# Recognition of a RimJ/RimL acetyltransferase by a helical minibinder

The surface covered by this 94-residue minibinder combines strands, the loops beside them and part of a helix, with nonpolar patches lying among charged side chains. It belongs to a RimJ/RimL family protein N-acetyltransferase from Psychromicrobium.

Target sequence: MQPFLRAWQPEDAEALIAAFLASDMASQGGPLDALEAARWIETRRWGASKVIRSLAVDLAGVAVGGVTLSGIETVHNTAWMSYWAAPEARGRGLTTRAVATLADWAFGNLDVFRLELGHRLNNPGSGKVATGAGFVPEGLERQKLRYDDQRFDVVTYSRLRADPAPEVDLLPLKLVGGV

Starting binder sequence: GVEEVEEIGREIIEEIEEDDDLSDREKAIGAAYVEDEVEIFEERAEALVEEDPDADLEEFAAEWIEFGGENLAVQLGENFPDLREVALRVLRRR

The two are predicted to dock like this:
């Protein structure tokens, strides 16, 4: 089974709901029920939006993770990168390859100079994905996020268009109708 | 109809631009989100008329004003809560 990136499909709703019900994903603001999942998928239809670009990581027909650009803007030519993987799909390098693939696509297809991401300090796996995908640590935002009355430091990263591409095998990108 | 949705979008952008607590980058993001939402509405309105030349665009716009503008606020709230609050201020006036 070879993993690849593809557009989100209505059938992915259960995987999305399950992912965002996990405690480490609740802060992402994702869908909690079927209606929300359908809206989430529709608004992230590939090519429908200029400010959000999102892809599913497909393994054997199942969405096992996701990678998203959000806040895409052309005044400063920036976008935010976010990603997740189902627990069963972690530890395989899939998320790193997915992030690297979408970053490569963004620099080649969007008017973007700088990509940004951040993760909670207590999530070092997210940091390994970032550095593996060519992102460079930039700082620490002290107690930036609040969940359930706890505050969390956020480690921040960037990748610039001129940065060297990371040494990873990109995932195949299978899109109907092009960009 | 379509003109009212476009006017609401301009009002939200104007409110964003006038907010002294928002950074230049936040203003750029907010404007991009509003413009994207209005463009998606316009594309859907064109598609609706193409399928049915007698389609009721006033009703379609009214539905957007009631629900689609709230969708914009939800999307902003995912990552840009300060922008969400500005957008809600405009939407509440309607």
């Amino acid at each position: 089974m070879q993993p690849f990136l593809r557009a989100w499909q209505p059938e992915d709703a259960e995987a999305l709901i399950a992912a965002f019900l996990a405690s480490d994903m609740a802060s992402q603001g994702g869908p909690l029920d079927a209606l929300e999942a359908a809206r989430w998928i529709e608004t992230r239809r590939w090519g429908a939006s200029k400010v959000i670009r999102s892809l599913a990581v497909d393994l054997a027909g199942v969405a096992v993770g996701g990678v998203t650009l959000s806040g895409i803007e052309t005044v400063h030519n920036t976008a935010w990168m976010s990603y997740w993987a189902a627990p069963e799909a972690r530890g395989r390098g899939l998320t790193t390859r997915a992030v690297a693939t979408l970053a490569d696509w963004a620099f080649g297809n969007l008017d973007v100079f700088r990509l940004e991401l951040g993760h909670r300090l207590n999530n070092p796996g997210s940091g390994k994905v970032a550095t593996g995908a060519g992102f460079v640590p930039e700082g620490l935002e002290r107690q930036k996020l609040r969940y359930d009355d706890q505050r969390f430091d956020v480690v921040t990263y960037s990748r610039l268009r001129a940065d060297p591409a990371p040494e990873v095998d990109l995932l195949p990108l299978k899109l109907v109708g092009g960009v | 109809g379509v003109e009212e949705v476009e006017e609401i979008g301009r009002e939200i952008i104007e409110e964003i631009e006038e907010d002294d607590d928002l950074s230049d980058r936040e203003k750029a993001i907010g404007a991009a989100y509003v413009e994207d939402e209005v463009e998606i509405f316009e594309e859907r309105a064109e598609a609706l008329v193409e399928e049915d030349p007698d389609a009721d665009l006033e009703e379609f716009a009214a539905e957007w004003i009631e629900f689609g503008g709230e969708n914009l606020a939800v999307q902003l709230g995912e990552n840009f809560p300060d922008l969400r609050e500005v957008a809600l201020r405009v939407l509440r006036r309607r």

Every structure here is predicted, and every verdict on binding is computed from those structures rather than measured.

At the start, the binder makes most of its contacts through its second helix. Each candidate is made from the parent sequence, the best design so far, and is compared with it.

## The second helix and the target's loops

The first candidate combines Ala28Asp, Asp36Glu and Ile65Val. Binder Ala28 rests against target Glu73 and Val75. Binder Asp36 lies along target Ser49, Lys50 and Val51, hydrogen bonding to the serine and the lysine's backbone, while Ile65 has no lasting contact.

Predicted binding is weaker. Glu36 keeps the hydrogen bonds but leaves target Val51, and Asp28 leaves target Glu73. New contacts between the binder's third helix and target Arg39 and Thr43 do not compensate. Repulsion between Asp28 and the target's Glu73 is plausible, though no change is tested alone.

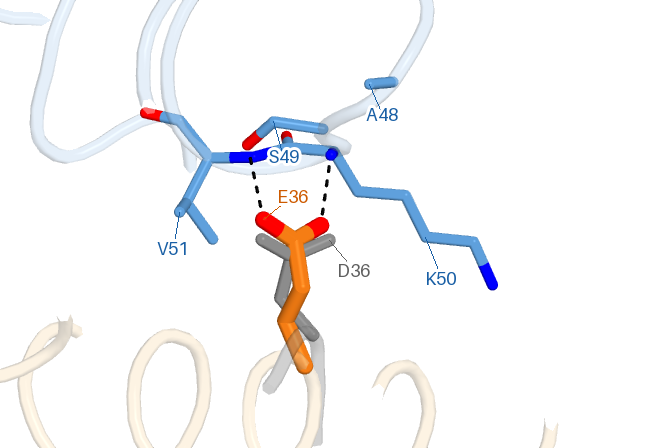
Asp36Glu beside target Ser49, Lys50 and Val51, with the old side chain gray, the new one orange and target residues blue. Each close-up shows one of several predicted models, with close polar atoms joined by dashes; the text counts only contacts that most of the models share.

Tyr33Phe, Asp36Glu, Ile40Val and Glu78Phe come next. Binder Tyr33 sits on target Val51, Ile52 and Gly71 and hydrogen bonds to the glycine's backbone. Ile40 grazes target Ala48, and Glu78 forms a salt bridge with target Arg44.

The calculation disfavors this set. Phe33 keeps the ring packing and Glu36 the contacts of the aspartate, but the bond to Gly71 and the salt bridge disappear. Either polar loss could contribute.

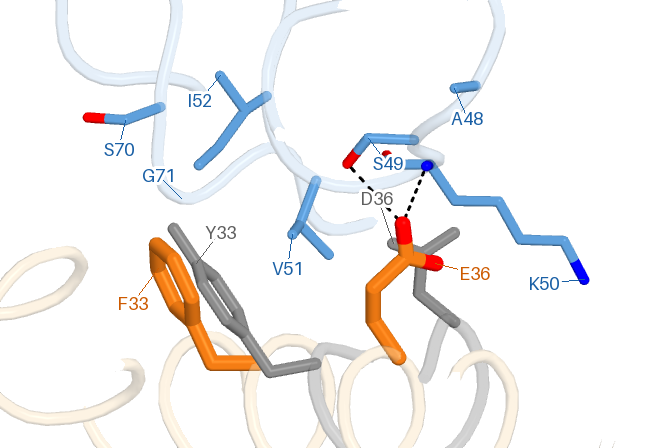
Asp36Glu and Tyr33Phe with target Ser49, Lys50, Val51, Ile52 and Gly71.

Ile29Asn alters only the binder side chain at position 29, which leans on target Glu73. The candidate is predicted to bind far worse, and the model cannot place it reliably on the target. A nonpolar group may be needed to seat the helix, and asparagine is also a poorer helix former.

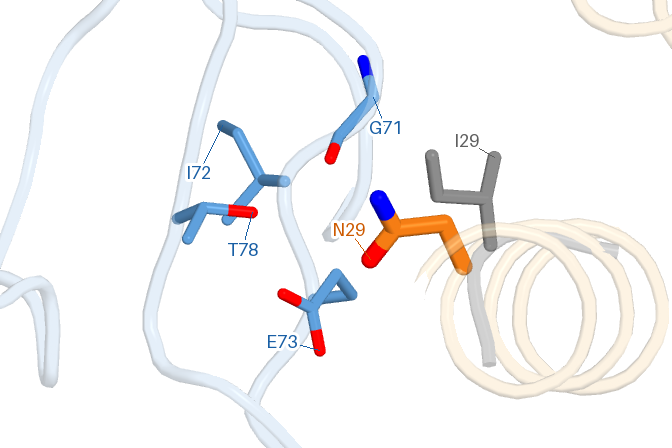
Ile29Asn, laid onto the parent's pose, near target Gly71, Ile72, Glu73 and Thr78.

Ile29Leu revisits that position, along with Glu39Asp, Asp52Ser and Glu78Gly. Binder Glu39 pairs with target Lys50 and Glu78 with target Arg44, whereas Asp52 has no regular partner on the target.

These changes are predicted to weaken binding. Leu29 packs against target Gly71 and Glu73, and Asp39 retains its salt bridge. Gly78 is the likelier liability, since it gives up an ion pair and may loosen the third helix, but its effect is not isolated.

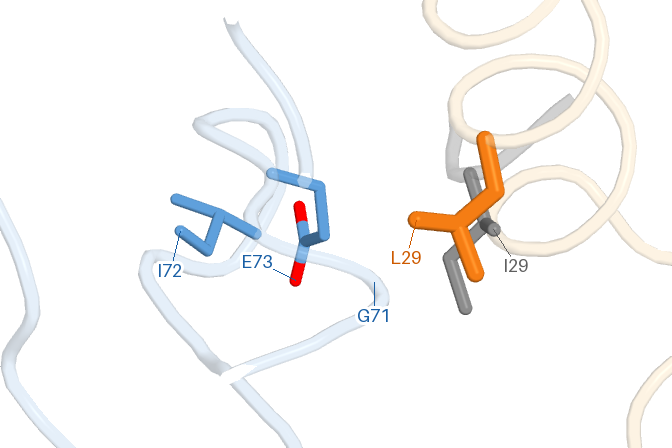
Ile29Leu next to target Gly71, Ile72 and Glu73.

## Contacts from the second and third helices

Another candidate carries Arg25Lys, Ala32Ser, Arg44Lys and Gln75His. Binder Arg25 touches target His76, hydrogen bonds to Thr78 and forms a salt bridge with Glu116. The binder's own Arg44 pairs with target Glu42. Ala32 only brushes target Val51, Ile72 and Glu73, as Gln75 does target Thr43.

It is predicted to bind worse. Lys25 keeps the salt bridge without the hydrogen bond, Lys44 loses its ion pair, and Ser32 remains marginal. His75 hydrogen bonds to target Thr43 and reaches Ile52, so the losses at the shorter lysines may outweigh gains on the third helix.

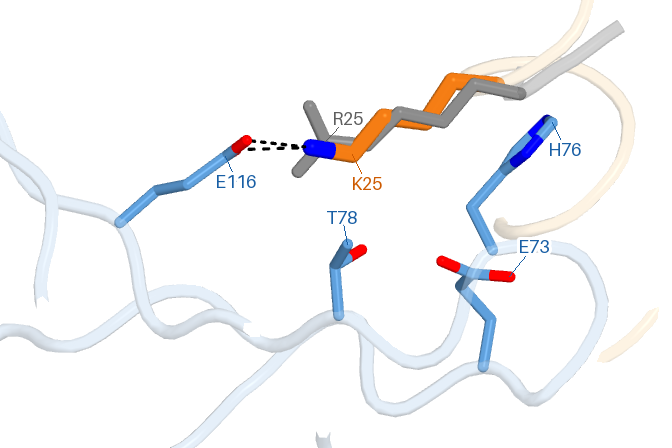
Arg25Lys among target Glu73, His76, Thr78 and Glu116.

Gln75Met alone replaces the binder glutamine that skims target Thr43. Predicted binding is stronger, and this candidate becomes the parent sequence.

Met75 settles against target Thr43 and Ile52, probably because its flexible, nonpolar chain suits their methyl groups. Nearby, binder Glu70 and Val74 engage target Arg39, and Asn71 meets target Thr43. The gain comes despite the loss of the hydrogen bond to target Thr78 and the salt bridge to target Glu42.

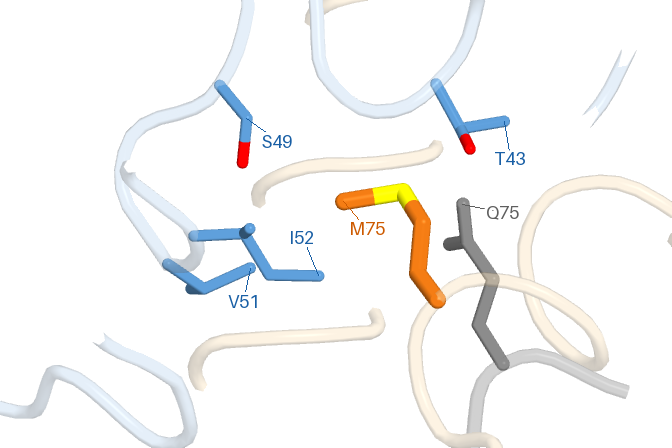
Gln75Met with target Thr43, Ser49, Val51 and Ile52.

In the loop after the third helix, Phe80His exchanges a binder ring that covers target Ser70 and Gly71. The change is disfavored by the calculation. His80 holds no persistent contact, and neighboring Asn79 loses its hydrogen bond to target Ser70. The larger, less polar phenyl ring seems to steady this corner.

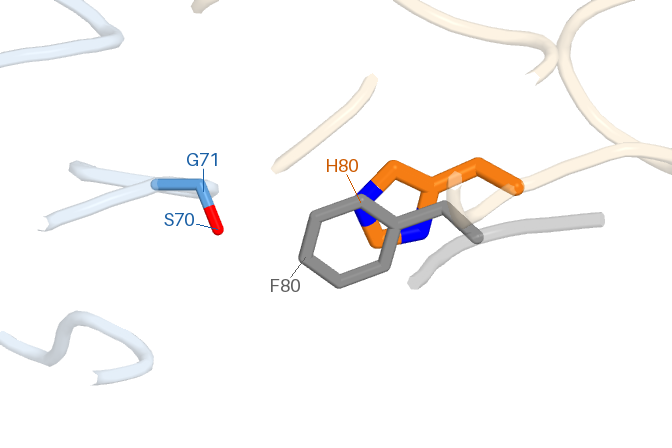
Phe80His beside target Ser70 and Gly71.

Asn71Leu replaces a binder amide that hydrogen bonds to target Arg39 and lies against Thr43. The result is weaker predicted binding. Leu71 touches both residues but cannot form the bond, and binder Val74 loses contact with the arginine. Here, nonpolar packing apparently fails to repay those losses.

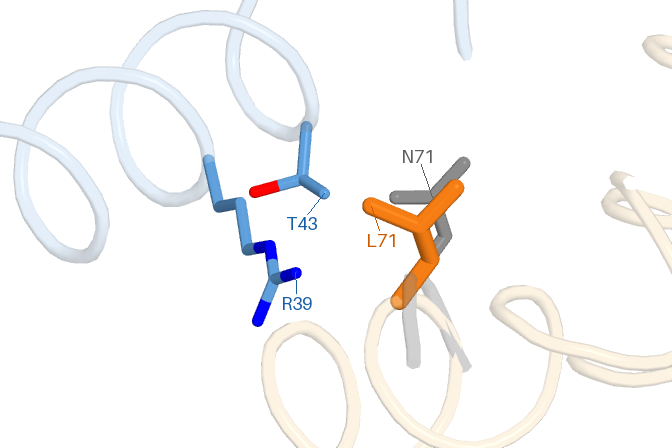
Asn71Leu facing target Arg39 and Thr43.

## The target's strands and their flanking loops

Ala28Tyr, Tyr33Leu and Phe80Ser are made together. In the parent sequence, Ala28 meets target Glu73 and Val75, Tyr33 spans target Val51, Ile52 and Gly71, and Phe80 lies over target Ser70 and Gly71.

Predicted binding is much weaker, and the binder shifts on the target. Tyr28 keeps the alanine's partners, but Leu33 no longer reaches Gly71, Ser80 disengages, and binder Arg25 loses its salt bridge to target Glu116. Removing the rings while adding bulk at position 28 probably spoils the fit.

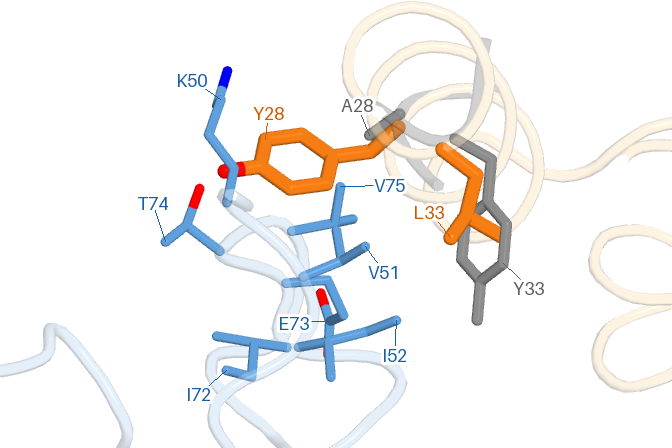
Ala28Tyr and Tyr33Leu near target Val51, Ile52, Glu73 and Val75, with the old binder laid onto the new pose.

The next candidate joins Asp36Glu, Ile40Lys, Val74Glu and Asn79Asp. Binder Asp36 bonds to target Ser49 and the Lys50 backbone, and Ile40 lightly touches target Ala48 and Ser49. Val74 rests on target Arg39, and Asn79 bonds to target Ser70.

The calculation favors the combination, and all four changes are carried forward. Lys40 hydrogen bonds to the backbone of target Ala48, Glu74 pairs with target Arg44, and Asp79 keeps its bond while adding contact with target Trp80. Glu36 preserves its hydrogen bonds, and Arg25 regains its bond to target Thr78. Better polar complementarity is a reasonable explanation, although no single change can claim it.

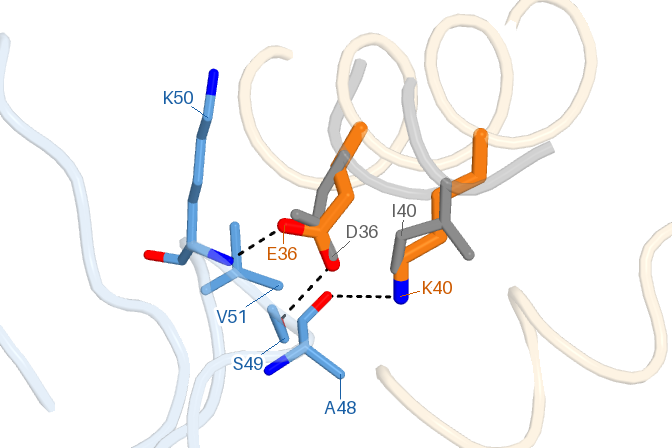
Asp36Glu and Ile40Lys along target Ala48, Ser49, Lys50 and Val51.

## The target's helix and the adjoining loop

Asn71Leu is tried in this new parent sequence, where binder Asn71 scarcely reaches target Arg39. Predicted binding is essentially unchanged, and the change is not kept. Leu71 lies against target Arg39 and Thr43, and binder Phe80 picks up target Trp80. The asparagine now has no hydrogen bond to lose, which may explain why the earlier penalty is absent.

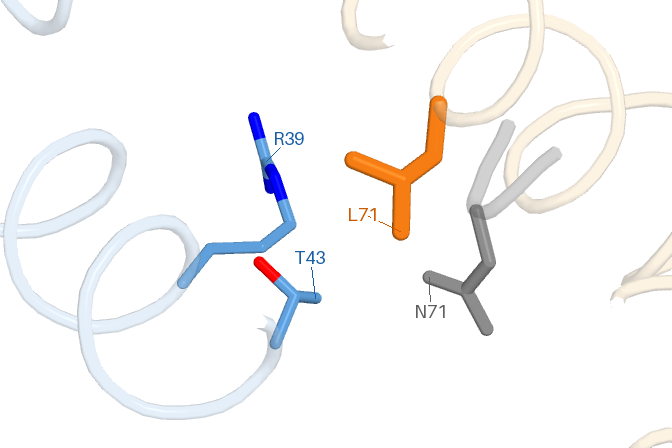
Asn71Leu with target Arg39 and Thr43.

Glu36Ser shortens the binder side chain that bonds to target Ser49 and the Lys50 backbone. This is predicted to weaken binding. Ser36 contacts target Val51 but makes neither bond, suggesting that the loop calls for the reach and acceptor oxygens of a carboxylate.

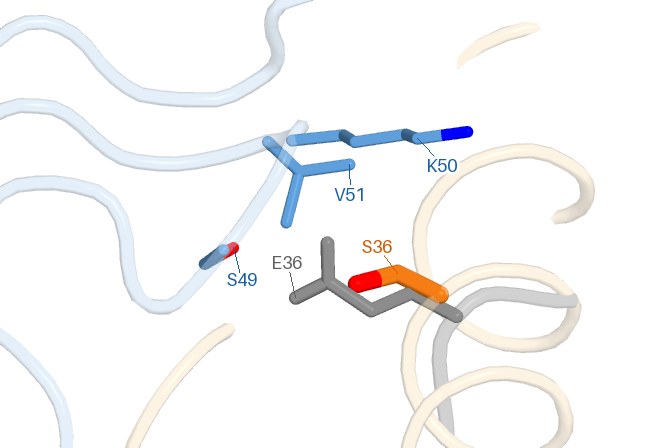
Glu36Ser beside target Ser49, Lys50 and Val51.

Glu37Phe and Glu59Gln now accompany Asn71Leu. Neither binder glutamate has a stable target contact, and Asn71 still only grazes target Arg39. This candidate is predicted to bind better and becomes the parent sequence.

Leu71 again meets target Arg39 and Thr43, and binder Met75 recovers a lapsed contact with that threonine. Phe37 and Gln59 form no lasting contacts with the target. Since Asn71Leu alone is neutral in the same background, the contacts do not explain the gain.

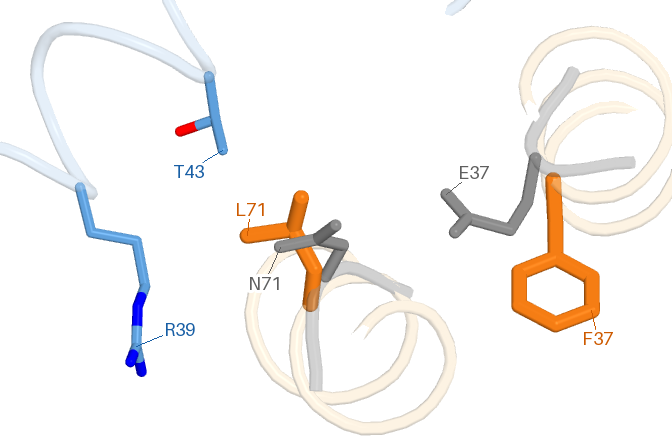
Asn71Leu and Glu37Phe, shown with target Arg39 and Thr43.

## Polar contacts across the interface

Tyr33Phe, Glu36Asp, Glu39Pro and Glu78Ala form another candidate. Binder Tyr33 bonds to the backbone of target Gly71, and Glu36 to target Ser49 and Lys50. Glu39 pairs with target Lys50, while Glu78 pairs with target Arg44 and hydrogen bonds to Trp40.

The calculation strongly disfavors it. Asp36 keeps its bonds, but Phe33 retains only a glancing contact with target Val51, and Pro39 and Ala78 lose their partners. Proline may also distort the second helix, compounding the polar losses.

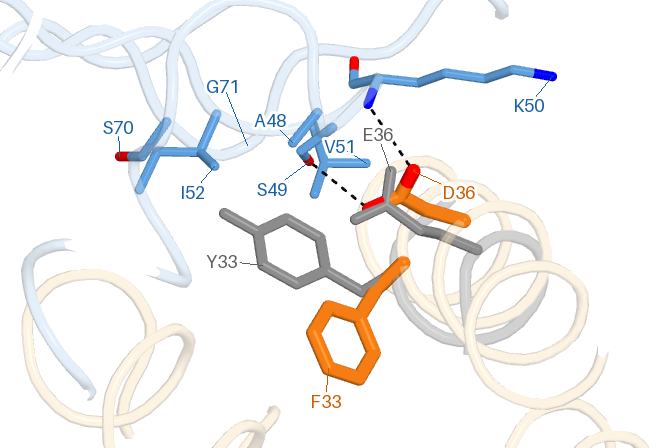
Glu36Asp and Tyr33Phe among target Ser49, Lys50, Val51, Ile52 and Gly71.

Arg25Phe puts an aromatic ring in place of the binder arginine that bonds to target Thr78 and pairs with Glu116. Predicted binding is far weaker, and no dependable arrangement of the complex emerges. Phenylalanine offers neither a charge nor a hydrogen bond donor, which probably leaves this polar site unsatisfied.

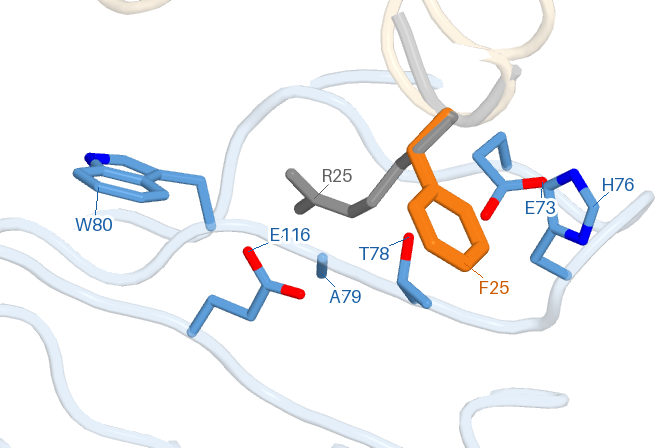
Arg25Phe, laid onto the parent's pose, near target His76, Thr78, Trp80 and Glu116.

## The interface as a whole

The best design is the parent sequence that results from Glu37Phe, Glu59Gln and Asn71Leu. It also inherits Gln75Met, Asp36Glu, Ile40Lys, Val74Glu and Asn79Asp. It is predicted to bind far better than the starting binder, and its interface is modelled with confidence.

Final binder sequence: GVEEVEEIGREIIEEIEEDDDLSDREKAIGAAYVEEFVEKFEERAEALVEEDPDADLEQFAAEWIEFGGELLAEMLGEDFPDLREVALRVLRRR

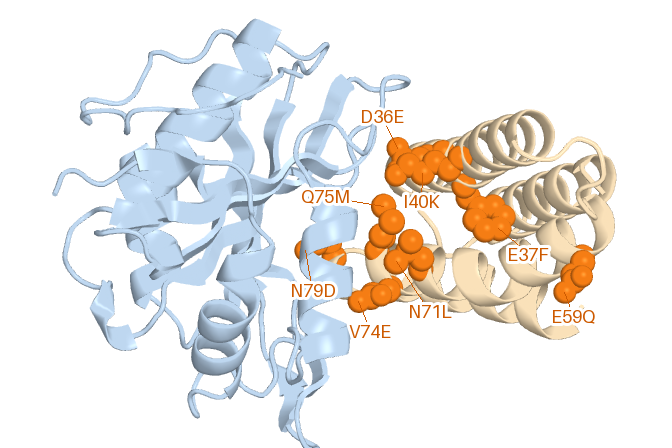
The whole final complex, with the target pale blue, the binder pale orange and side chains that differ from the start as orange spheres.

On the binder's second helix, the predictions favor arginine at 25 for target Thr78 and Glu116, a nonpolar side chain at 29 against target Glu73, and a carboxylate at 36 for target Ser49 and the Lys50 backbone. Evidence from combined changes also supports a small residue at 28, tyrosine at 33 to link target Val51 and Ile52 with the Gly71 backbone, an acid at 39 for target Lys50, and lysine at 40 for the target's Ala48 backbone.

On the third helix and the following loop, they favor methionine at 75 against target Thr43 and Ile52, and phenylalanine at 80 over target Ser70, Gly71 and Trp80. Less directly, they support acids at 74 and 78, which pair with target Arg39 and Arg44 respectively in the final model, and aspartate at 79 for target Ser70. The value of leucine at 71 depends on the surrounding sequence.

The calculation disfavors phenylalanine at binder position 25, asparagine at 29, serine at 36 and smaller polar residues at 80. Candidates that remove the hydroxyl of Tyr33, strip the charge from Glu78, or introduce proline or glycine into the contacting helices are also predicted to bind worse, though always in company with other changes.